# Side-chain replacements in a minibinder against a Bacillota acetyltransferase

The starting design is a 71-residue minibinder that lays several strands and a helix against an acetyltransferase from Bacillota, covering a target helix and reaching the loops nearby.

Target sequence: MQHKGTQILETERLILRPFQATDVEPVFQNWTSDEKVTTYLTWPTHQTLQDTEDYVQFCLQSYSQEKTYRWVIELKENQQPIGDISVVSLDERVQAAELGWVLGSKWWGQGYMPEALEAVTHFLLEEVGCLRITAVHDSENRPSGRVMEKVGMTYEGTLRQAARNNRGFVDIAVYSLLHSDRKSR

Starting design: MKKRKGAIQLHMGASVEDSVEYLKNNGFDFEPEKIDDDTYEAVYENEEKKFTFYIDRNDDGDWVLFLKRRR

The predicted pose of the binder on its target:
Amino acid sequence: MQHKGTQILETERLILRPFQATDVEPVFQNWTSDEKVTTYLTWPTHQTLQDTEDYVQFCLQSYSQEKTYRWVIELKENQQPIGDISVVSLDERVQAAELGWVLGSKWWGQGYMPEALEAVTHFLLEEVGCLRITAVHDSENRPSGRVMEKVGMTYEGTLRQAARNNRGFVDIAVYSLLHSDRKSR
Amino acid sequence: MKKRKGAIQLHMGASVEDSVEYLKNNGFDFEPEKIDDDTYEAVYENEEKKFTFYIDRNDDGDWVLFLKRRR
Repeated sequence: MQHKGTQILETERLILRPFQATDVEPVFQNWTSDEKVTTYLTWPTHQTLQDTEDYVQFCLQSYSQEKTYRWVIELKENQQPIGDISVVSLDERVQAAELGWVLGSKWWGQGYMPEALEAVTHFLLEEVGCLRITAVHDSENRPSGRVMEKVGMTYEGTLRQAARNNRGFVDIAVYSLLHSDRKSR
Repeated sequence: MKKRKGAIQLHMGASVEDSVEYLKNNGFDFEPEKIDDDTYEAVYENEEKKFTFYIDRNDDGDWVLFLKRRR
């Protein structure tokens, strides 16, 4: 793999960029304080703006590493941060990356996450040199599975009681995309 | 949900090693110090910033990663 860090990516409607110190308020308002968003996640809803500020500062420190891949999803039309997407785990032995993401509930159902994922997966597979990308979701989180299917990921199976999140013990659905699976451009 | 006043939860996993891997993937590659059977602590500091992390086992048996709040 040739790590490049969090490069700015552009899609039809989105700019994918690193977190900025000025993101704290919109990030808090748009997803980290939203109970609907955190239902299937491993961290609790942020209660105060300070919670989000501490998280953003943690993110800003991470960019010192070229193997950090963490994007804010910014909507071009109004420059609003609407969610984030990141590599949550790397396995360089097999050139694999696991993705995680979140989208503010106001922007669900409009195809934004599939659009962002296509850009990120293309970048990781073609520029960084990943051979395998994975994503997992709580098996009760059906919309997340549909997003993975829309970007051409293959369902690999469901691991019974394989994780814990804000719902307790959960089954985990596993999806993957291989470099060899990619459609011709 | 949180067990630490003055901290935010970053992650929840089945082991201390899960939290260590999470930190490593976020640019914080170090070994936490064991404080007791249910508690680990890690400090990252440079000239500008200090980050204190707690890795605590909760009553349900999960290992929870916290970031200490700044003042």

The binder's Leu10, Tyr22, Asn26, Phe28, Phe51 and Phe53 gather around Phe58 on the target helix. Its first strand runs past the target loop containing Thr42, while its Met12, Asp60 and Asp62 meet the target's Arg164 in another loop. All structures and binding changes here come from a computational model that evaluates predicted interfaces, and none is measured.

## 1. D62E

Binder Asp62, in the fifth strand, forms a salt bridge with the target's Arg164, so what does lengthening it with D62E do?

Predicted affinity stays about level, and the start remains the working design. Glutamate makes the same salt bridge, which suggests that either acid serves in this setting.

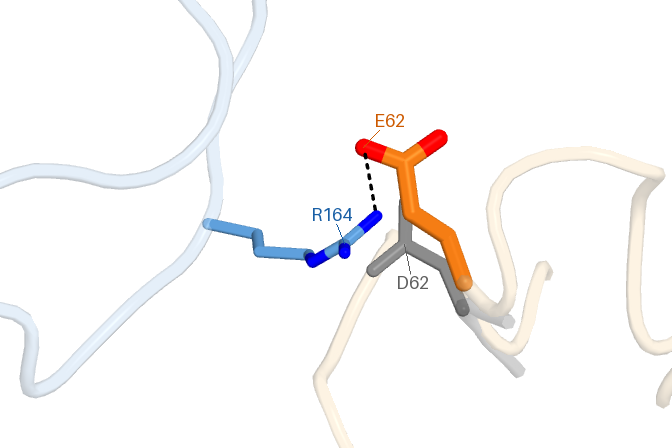
D62E beside target Arg164, with the old side chain gray, the new one orange and the target's residues blue. These views use one predicted model apiece and draw its polar contacts as dashes; only those that persist from model to model count as bonds in the text.

## 2. L10G

What happens when L10G removes the first-strand side chain that rests against the target's Tyr55 and Phe58?

The mutant scores below the working design and is set aside. It cannot be placed on the target with confidence. Glycine probably gives up hydrophobic cover for the two rings and may also loosen the strand.

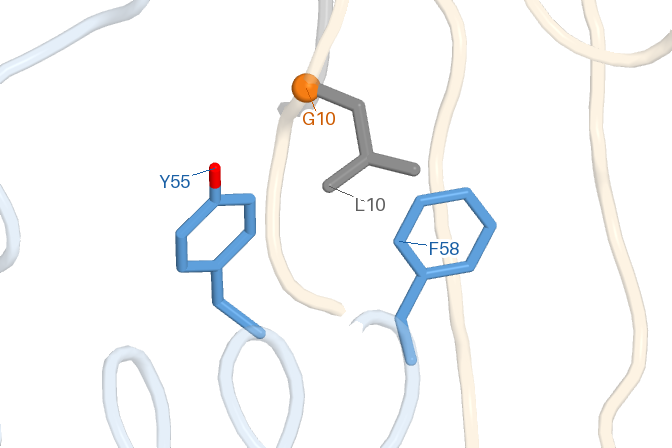
L10G with target Tyr55 and Phe58.

## 3. L23F

Leu23, in the binder's helix, only grazes the target's Phe58, so how does the larger ring of L23F fare?

It scores about the same and is not kept. The new ring finds no lasting contact with the target, so its extra surface apparently adds nothing to the interface.

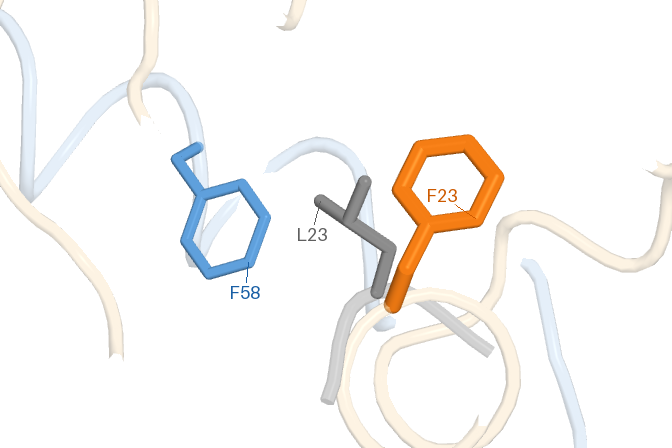
L23F with target Phe58.

## 4. N26Q

What comes of N26Q, which extends a helix residue that touches target Phe58 and hydrogen-bonds to target Arg70?

Expected binding hardly changes, and the working design keeps asparagine. Glutamine preserves both interactions, plausibly because it carries the same amide. Added contacts, from binder Gln9 to target Trp43 and binder Asn25 to target Ser89, bring no clear benefit.

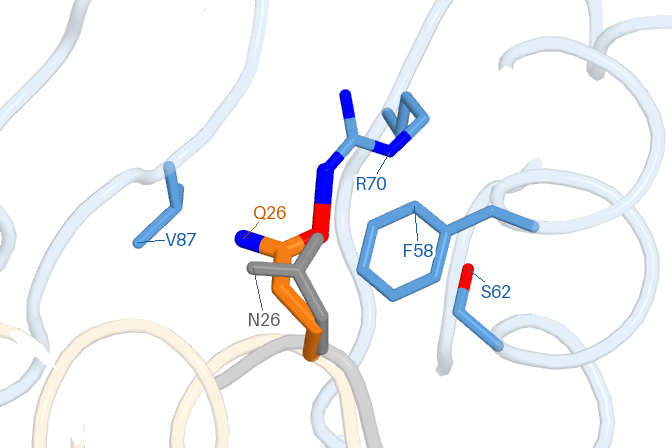
N26Q among the target's Phe58, Ser62, Arg70 and Val87.

## 5. Y22P

How does the binder respond to Y22P, which puts proline in place of a helix tyrosine lying against target Phe58?

Predicted affinity decreases, and the replacement is dropped. No reliable bound arrangement emerges. Proline lacks both the aromatic ring and the backbone hydrogen used in helical bonding, so lost packing and a distorted helix are both possible causes.

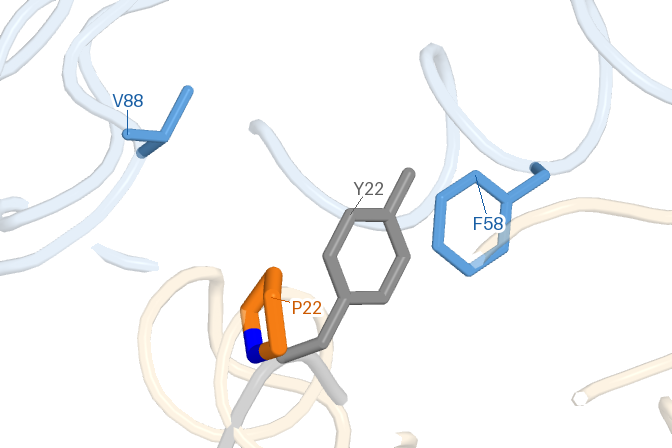
Y22P laid onto the earlier design's pose, with target Phe58 and Val88.

## 6. N26S

What if N26S shortens the helix side chain that meets the target's Phe58 and Arg70?

The mutant scores level with the working design, which stays as it is. Serine keeps the ring contact and the hydrogen bond. The position seems to accept polar side chains of several lengths.

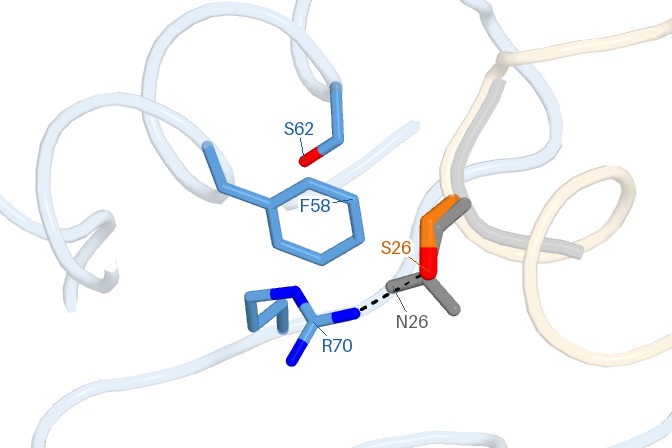
N26S with the target's Phe58, Ser62 and Arg70.

## 7. K49Q

Binder Lys49, in the fourth strand, hydrogen-bonds to target Gln57, so what follows when K49Q makes it neutral?

Predicted affinity is essentially unchanged, and lysine stays. Glutamine only brushes the target's Gln57 and Gln61, which suggests that the original hydrogen bond contributes little.

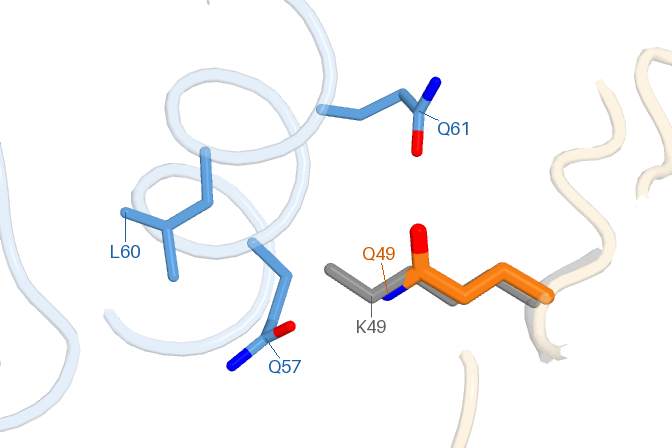
K49Q with target Gln57, Leu60 and Gln61.

## 8. A14L

What does A14L do at a binder loop position whose alanine has no consistent contact with the target?

This mutant scores far above the working design and takes its place. Leucine makes no steady contact either, but nearby binder His11 and Met12 now lie against target Thr42, and Met12 forms a backbone-to-backbone hydrogen bond with it. Contacts from binder Leu10 to target Tyr55 and binder Tyr22 to target Phe58 drop out. The benefit may be indirect, with leucine settling the end of the first strand against the target loop.

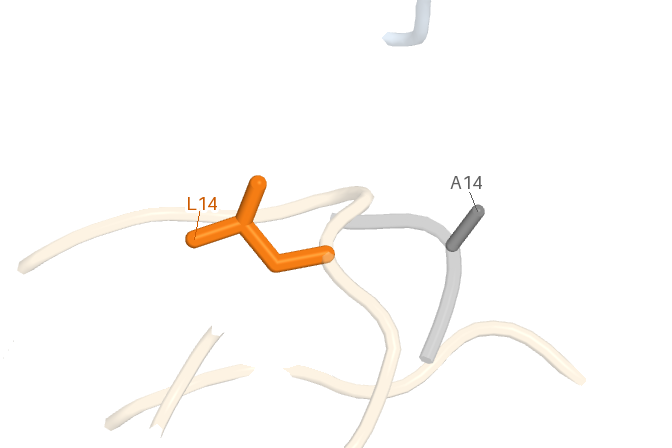
A14L, with no target residue close enough to be drawn.

## 9. L23Y

With Leu14 now in the binder, what is the effect of L23Y on the helix position that skims target Phe58?

The mutant is expected to be a weaker binder and is not carried forward. Tyrosine gains no stable hold on the target. Although some contacts appear elsewhere, binder Met12 loses its backbone bond to target Thr42 and its packing against Thr42 and Asn166. Tyrosine may shift how the binder sits. Phenylalanine is tolerated here in the starting design, so ring size alone is not an established cause.

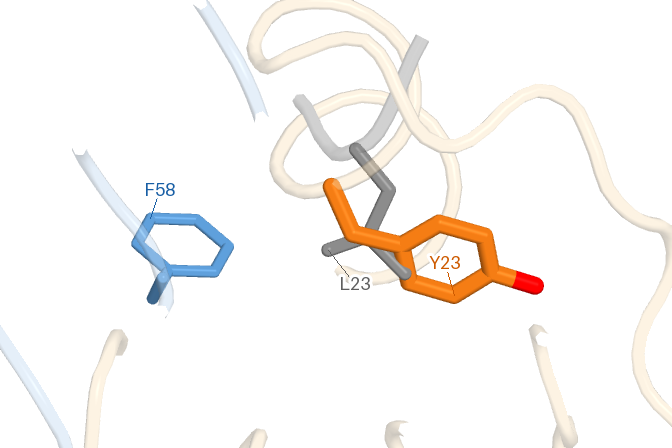
L23Y with target Phe58.

## 10. D62S

What happens when D62S trades the fifth-strand aspartate, salt-bridged to target Arg164, for a small neutral residue?

Predicted affinity increases greatly, and the working design becomes A14L/D62S. Serine sits against the target's Arg164 and Phe169, and binder Leu14 now reaches target Ala163 and Phe169. The smaller side chain probably lets these surfaces close together, a fit worth more than the salt bridge.

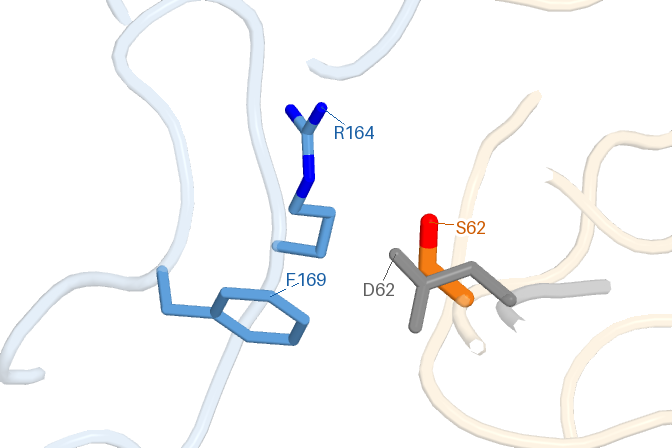
D62S with target Arg164 and Phe169.

## 11. Y22A

Binder Tyr22 again touches target Phe58 in the working design, so what does trimming it with Y22A do?

The mutant scores below the working design, and tyrosine stays. Alanine makes no regular target contact, and binder His11 parts from target Thr42. Since alanine suits a helix well, the missing ring is the likelier cause.

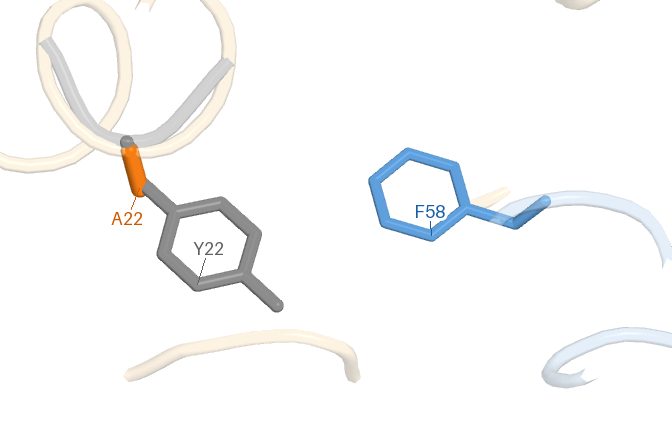
Y22A with target Phe58.

## 12. F28L

How does F28L fare in the binder loop that leans on the target's Phe58 and Gln61?

There is little change in predicted affinity, and phenylalanine is retained. Leucine touches both partners, so a nonaromatic hydrophobic residue appears sufficient. Around it, target Gln61 exchanges a hydrogen bond with binder Tyr44 for one with the backbone of binder Asn26.

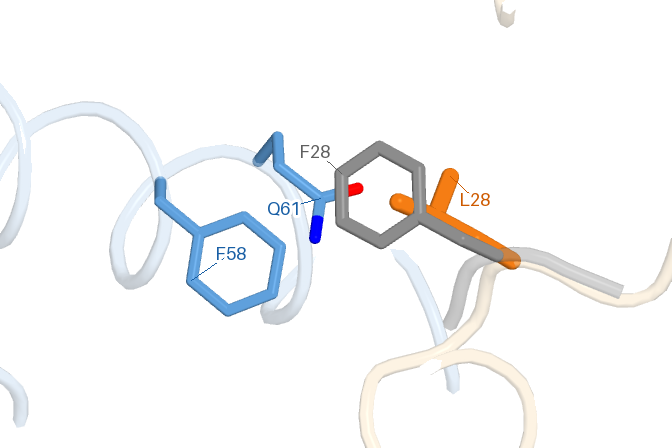
F28L with target Phe58 and Gln61.

## 13. S62E

What follows when S62E puts an acid where the binder's serine contacts target Arg164 and Phe169?

Predicted affinity decreases sharply, so serine stays. Glutamate forms a salt bridge with Arg164 but misses Phe169, and binder Leu14 loses target Ala163 and Phe169. The longer, charged side chain probably holds this patch apart. That would also explain why glutamate makes no difference in the starting design, which has no such leucine packing to lose.

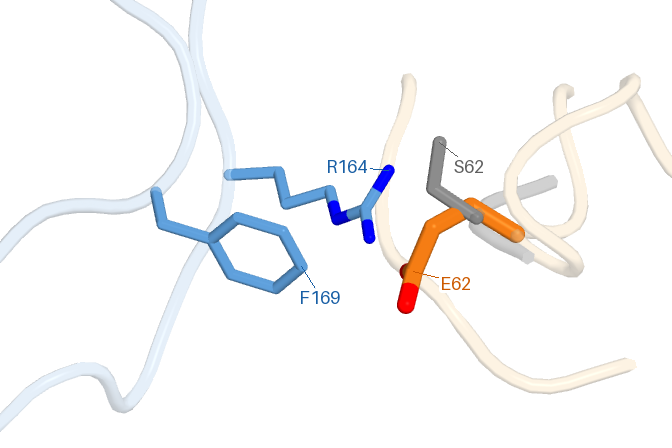
S62E with target Arg164 and Phe169.

## 14. M12T

Binder Met12, in the first strand, spans the target's Thr42, Arg164, Asn165 and Asn166, so how does M12T compare?

A weaker binder is expected, and methionine is kept. Threonine retains the backbone bond to Thr42 and touches Thr42 and Asn165, but reaches neither Arg164 nor Asn166. Binder Leu14 also loses its target contacts. Methionine's length and flexibility seem to help it bridge the two target loops.

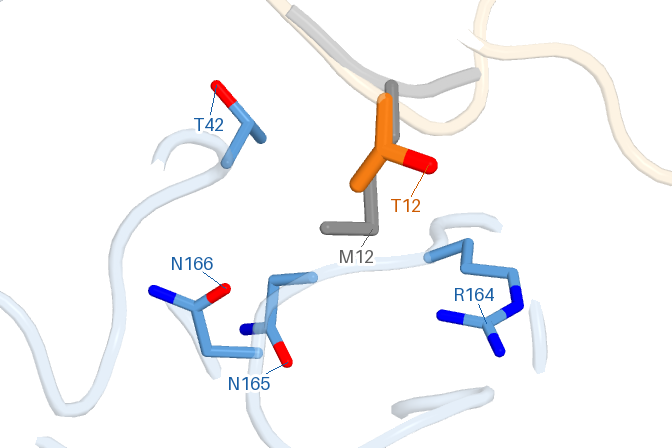
M12T with target Thr42, Arg164, Asn165 and Asn166.

## 15. K49V

What does K49V do by swapping the fourth-strand lysine, hydrogen-bonded to target Gln57, for a short hydrophobic residue?

The mutant scores above the working design, which now becomes A14L/K49V/D62S. Valine rests against target Gln61. New hydrogen bonds join binder Glu48 to target Gln61, the backbone of binder Gly27 to target Gln65, and binder Asn25 to the backbone of target Leu90, while a few packing contacts lapse. Valine favors strands and may supply a compact fit that lysine and glutamine do not.

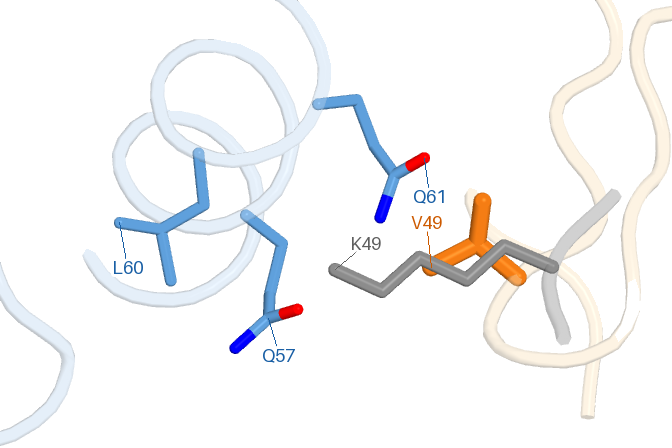
K49V with target Gln57, Leu60 and Gln61.

## 16. H11N

Binder His11, in the first strand, now makes only glancing contact with target Thr42, so what does H11N change?

Expected binding is much the same, and histidine remains. Asparagine hydrogen-bonds to Thr42, while the bond from binder Asn25 to target Leu90 disappears. The two may offset each other, or neither may count for much.

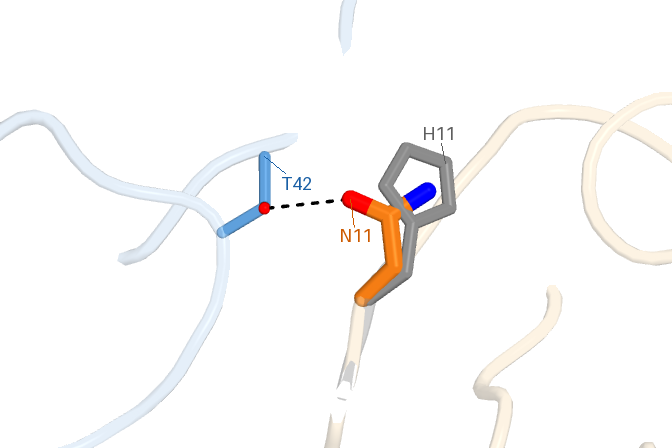
H11N with target Thr42.

## 17. Y22F

What happens when Y22F takes the hydroxyl off the helix tyrosine that lies against target Phe58?

The mutant scores on a par with the working design and is not adopted. Phenylalanine maintains the contact. Taken with the alanine and proline mutants, this points to the ring as the useful part of tyrosine.

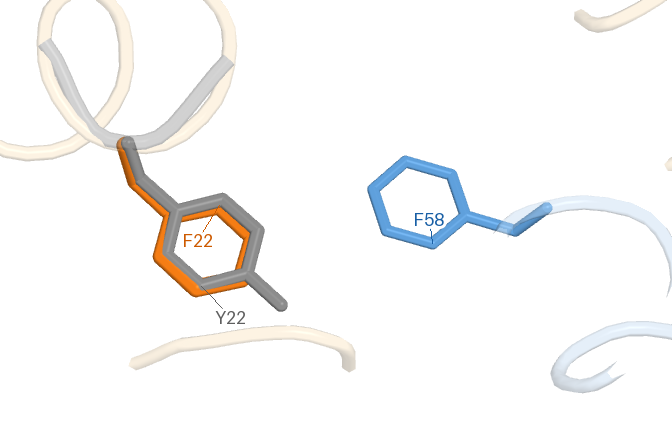
Y22F with target Phe58.

## 18. S62M

How does S62M, a long but uncharged replacement, fare where the binder's serine meets target Arg164 and Phe169?

Predicted affinity decreases, and serine is retained. Methionine touches only Arg164, and binder Leu14 and Asp60 both lose target Phe169. Because a neutral residue also disturbs this patch, size probably matters here as well as any effect of charge.

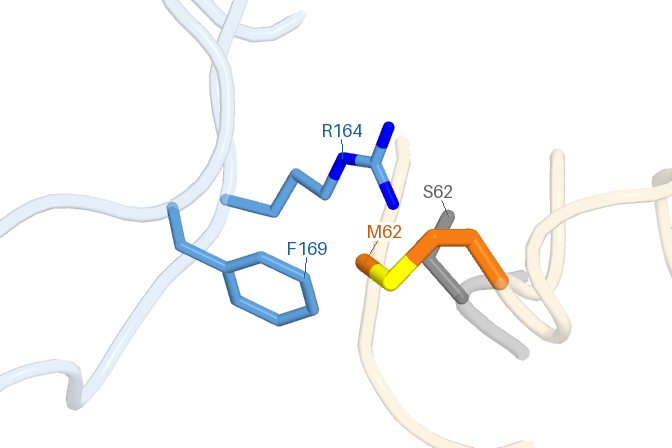
S62M with target Arg164 and Phe169.

## What does this target want from a binder?

The best design overall is A14L/K49V/D62S. It scores far above the start, and its interface is predicted with confidence.

Final design: MKKRKGAIQLHMGLSVEDSVEYLKNNGFDFEPEKIDDDTYEAVYENEEVKFTFYIDRNDDGSWVLFLKRRR

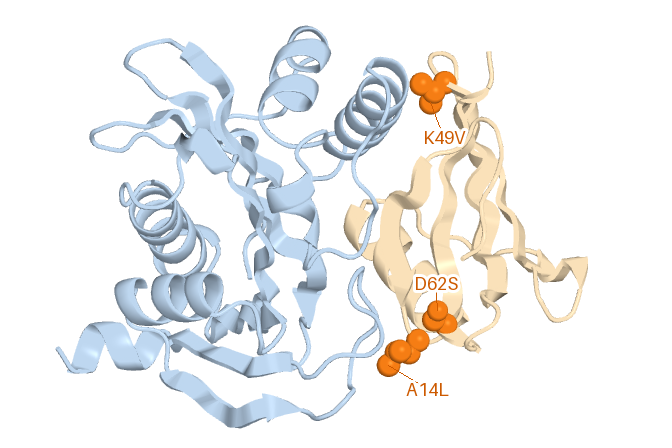
The whole final complex, with the target pale blue, the binder pale orange and the side chains that differ from the start as orange spheres.

The predictions favor a hydrophobic cluster around target Phe58, supplied by binder Leu10, Tyr22, Phe28, Phe51, Phe53 and Leu67, though the last three are not varied here. Binder position 10 does better with leucine than glycine, position 22 takes tyrosine or phenylalanine, and position 28 accepts leucine as well as phenylalanine. At the cluster's edge, position 26 can reach target Arg70 with any of the polar residues tried, and position 49 does best with valine against target Gln61.

At the target loops, the predictions favor close fit. Binder Met12 links the target's Thr42 and Arg164 loops, while binder Leu14 covers target Ala163 and Phe169 when a small serine occupies binder position 62. The largest predicted gains come from this region.

They argue against glycine at binder position 10, threonine at 12, proline or alanine at 22, tyrosine at 23, and long side chains at 62 once Leu14 is present, even one that offers target Arg164 a salt bridge.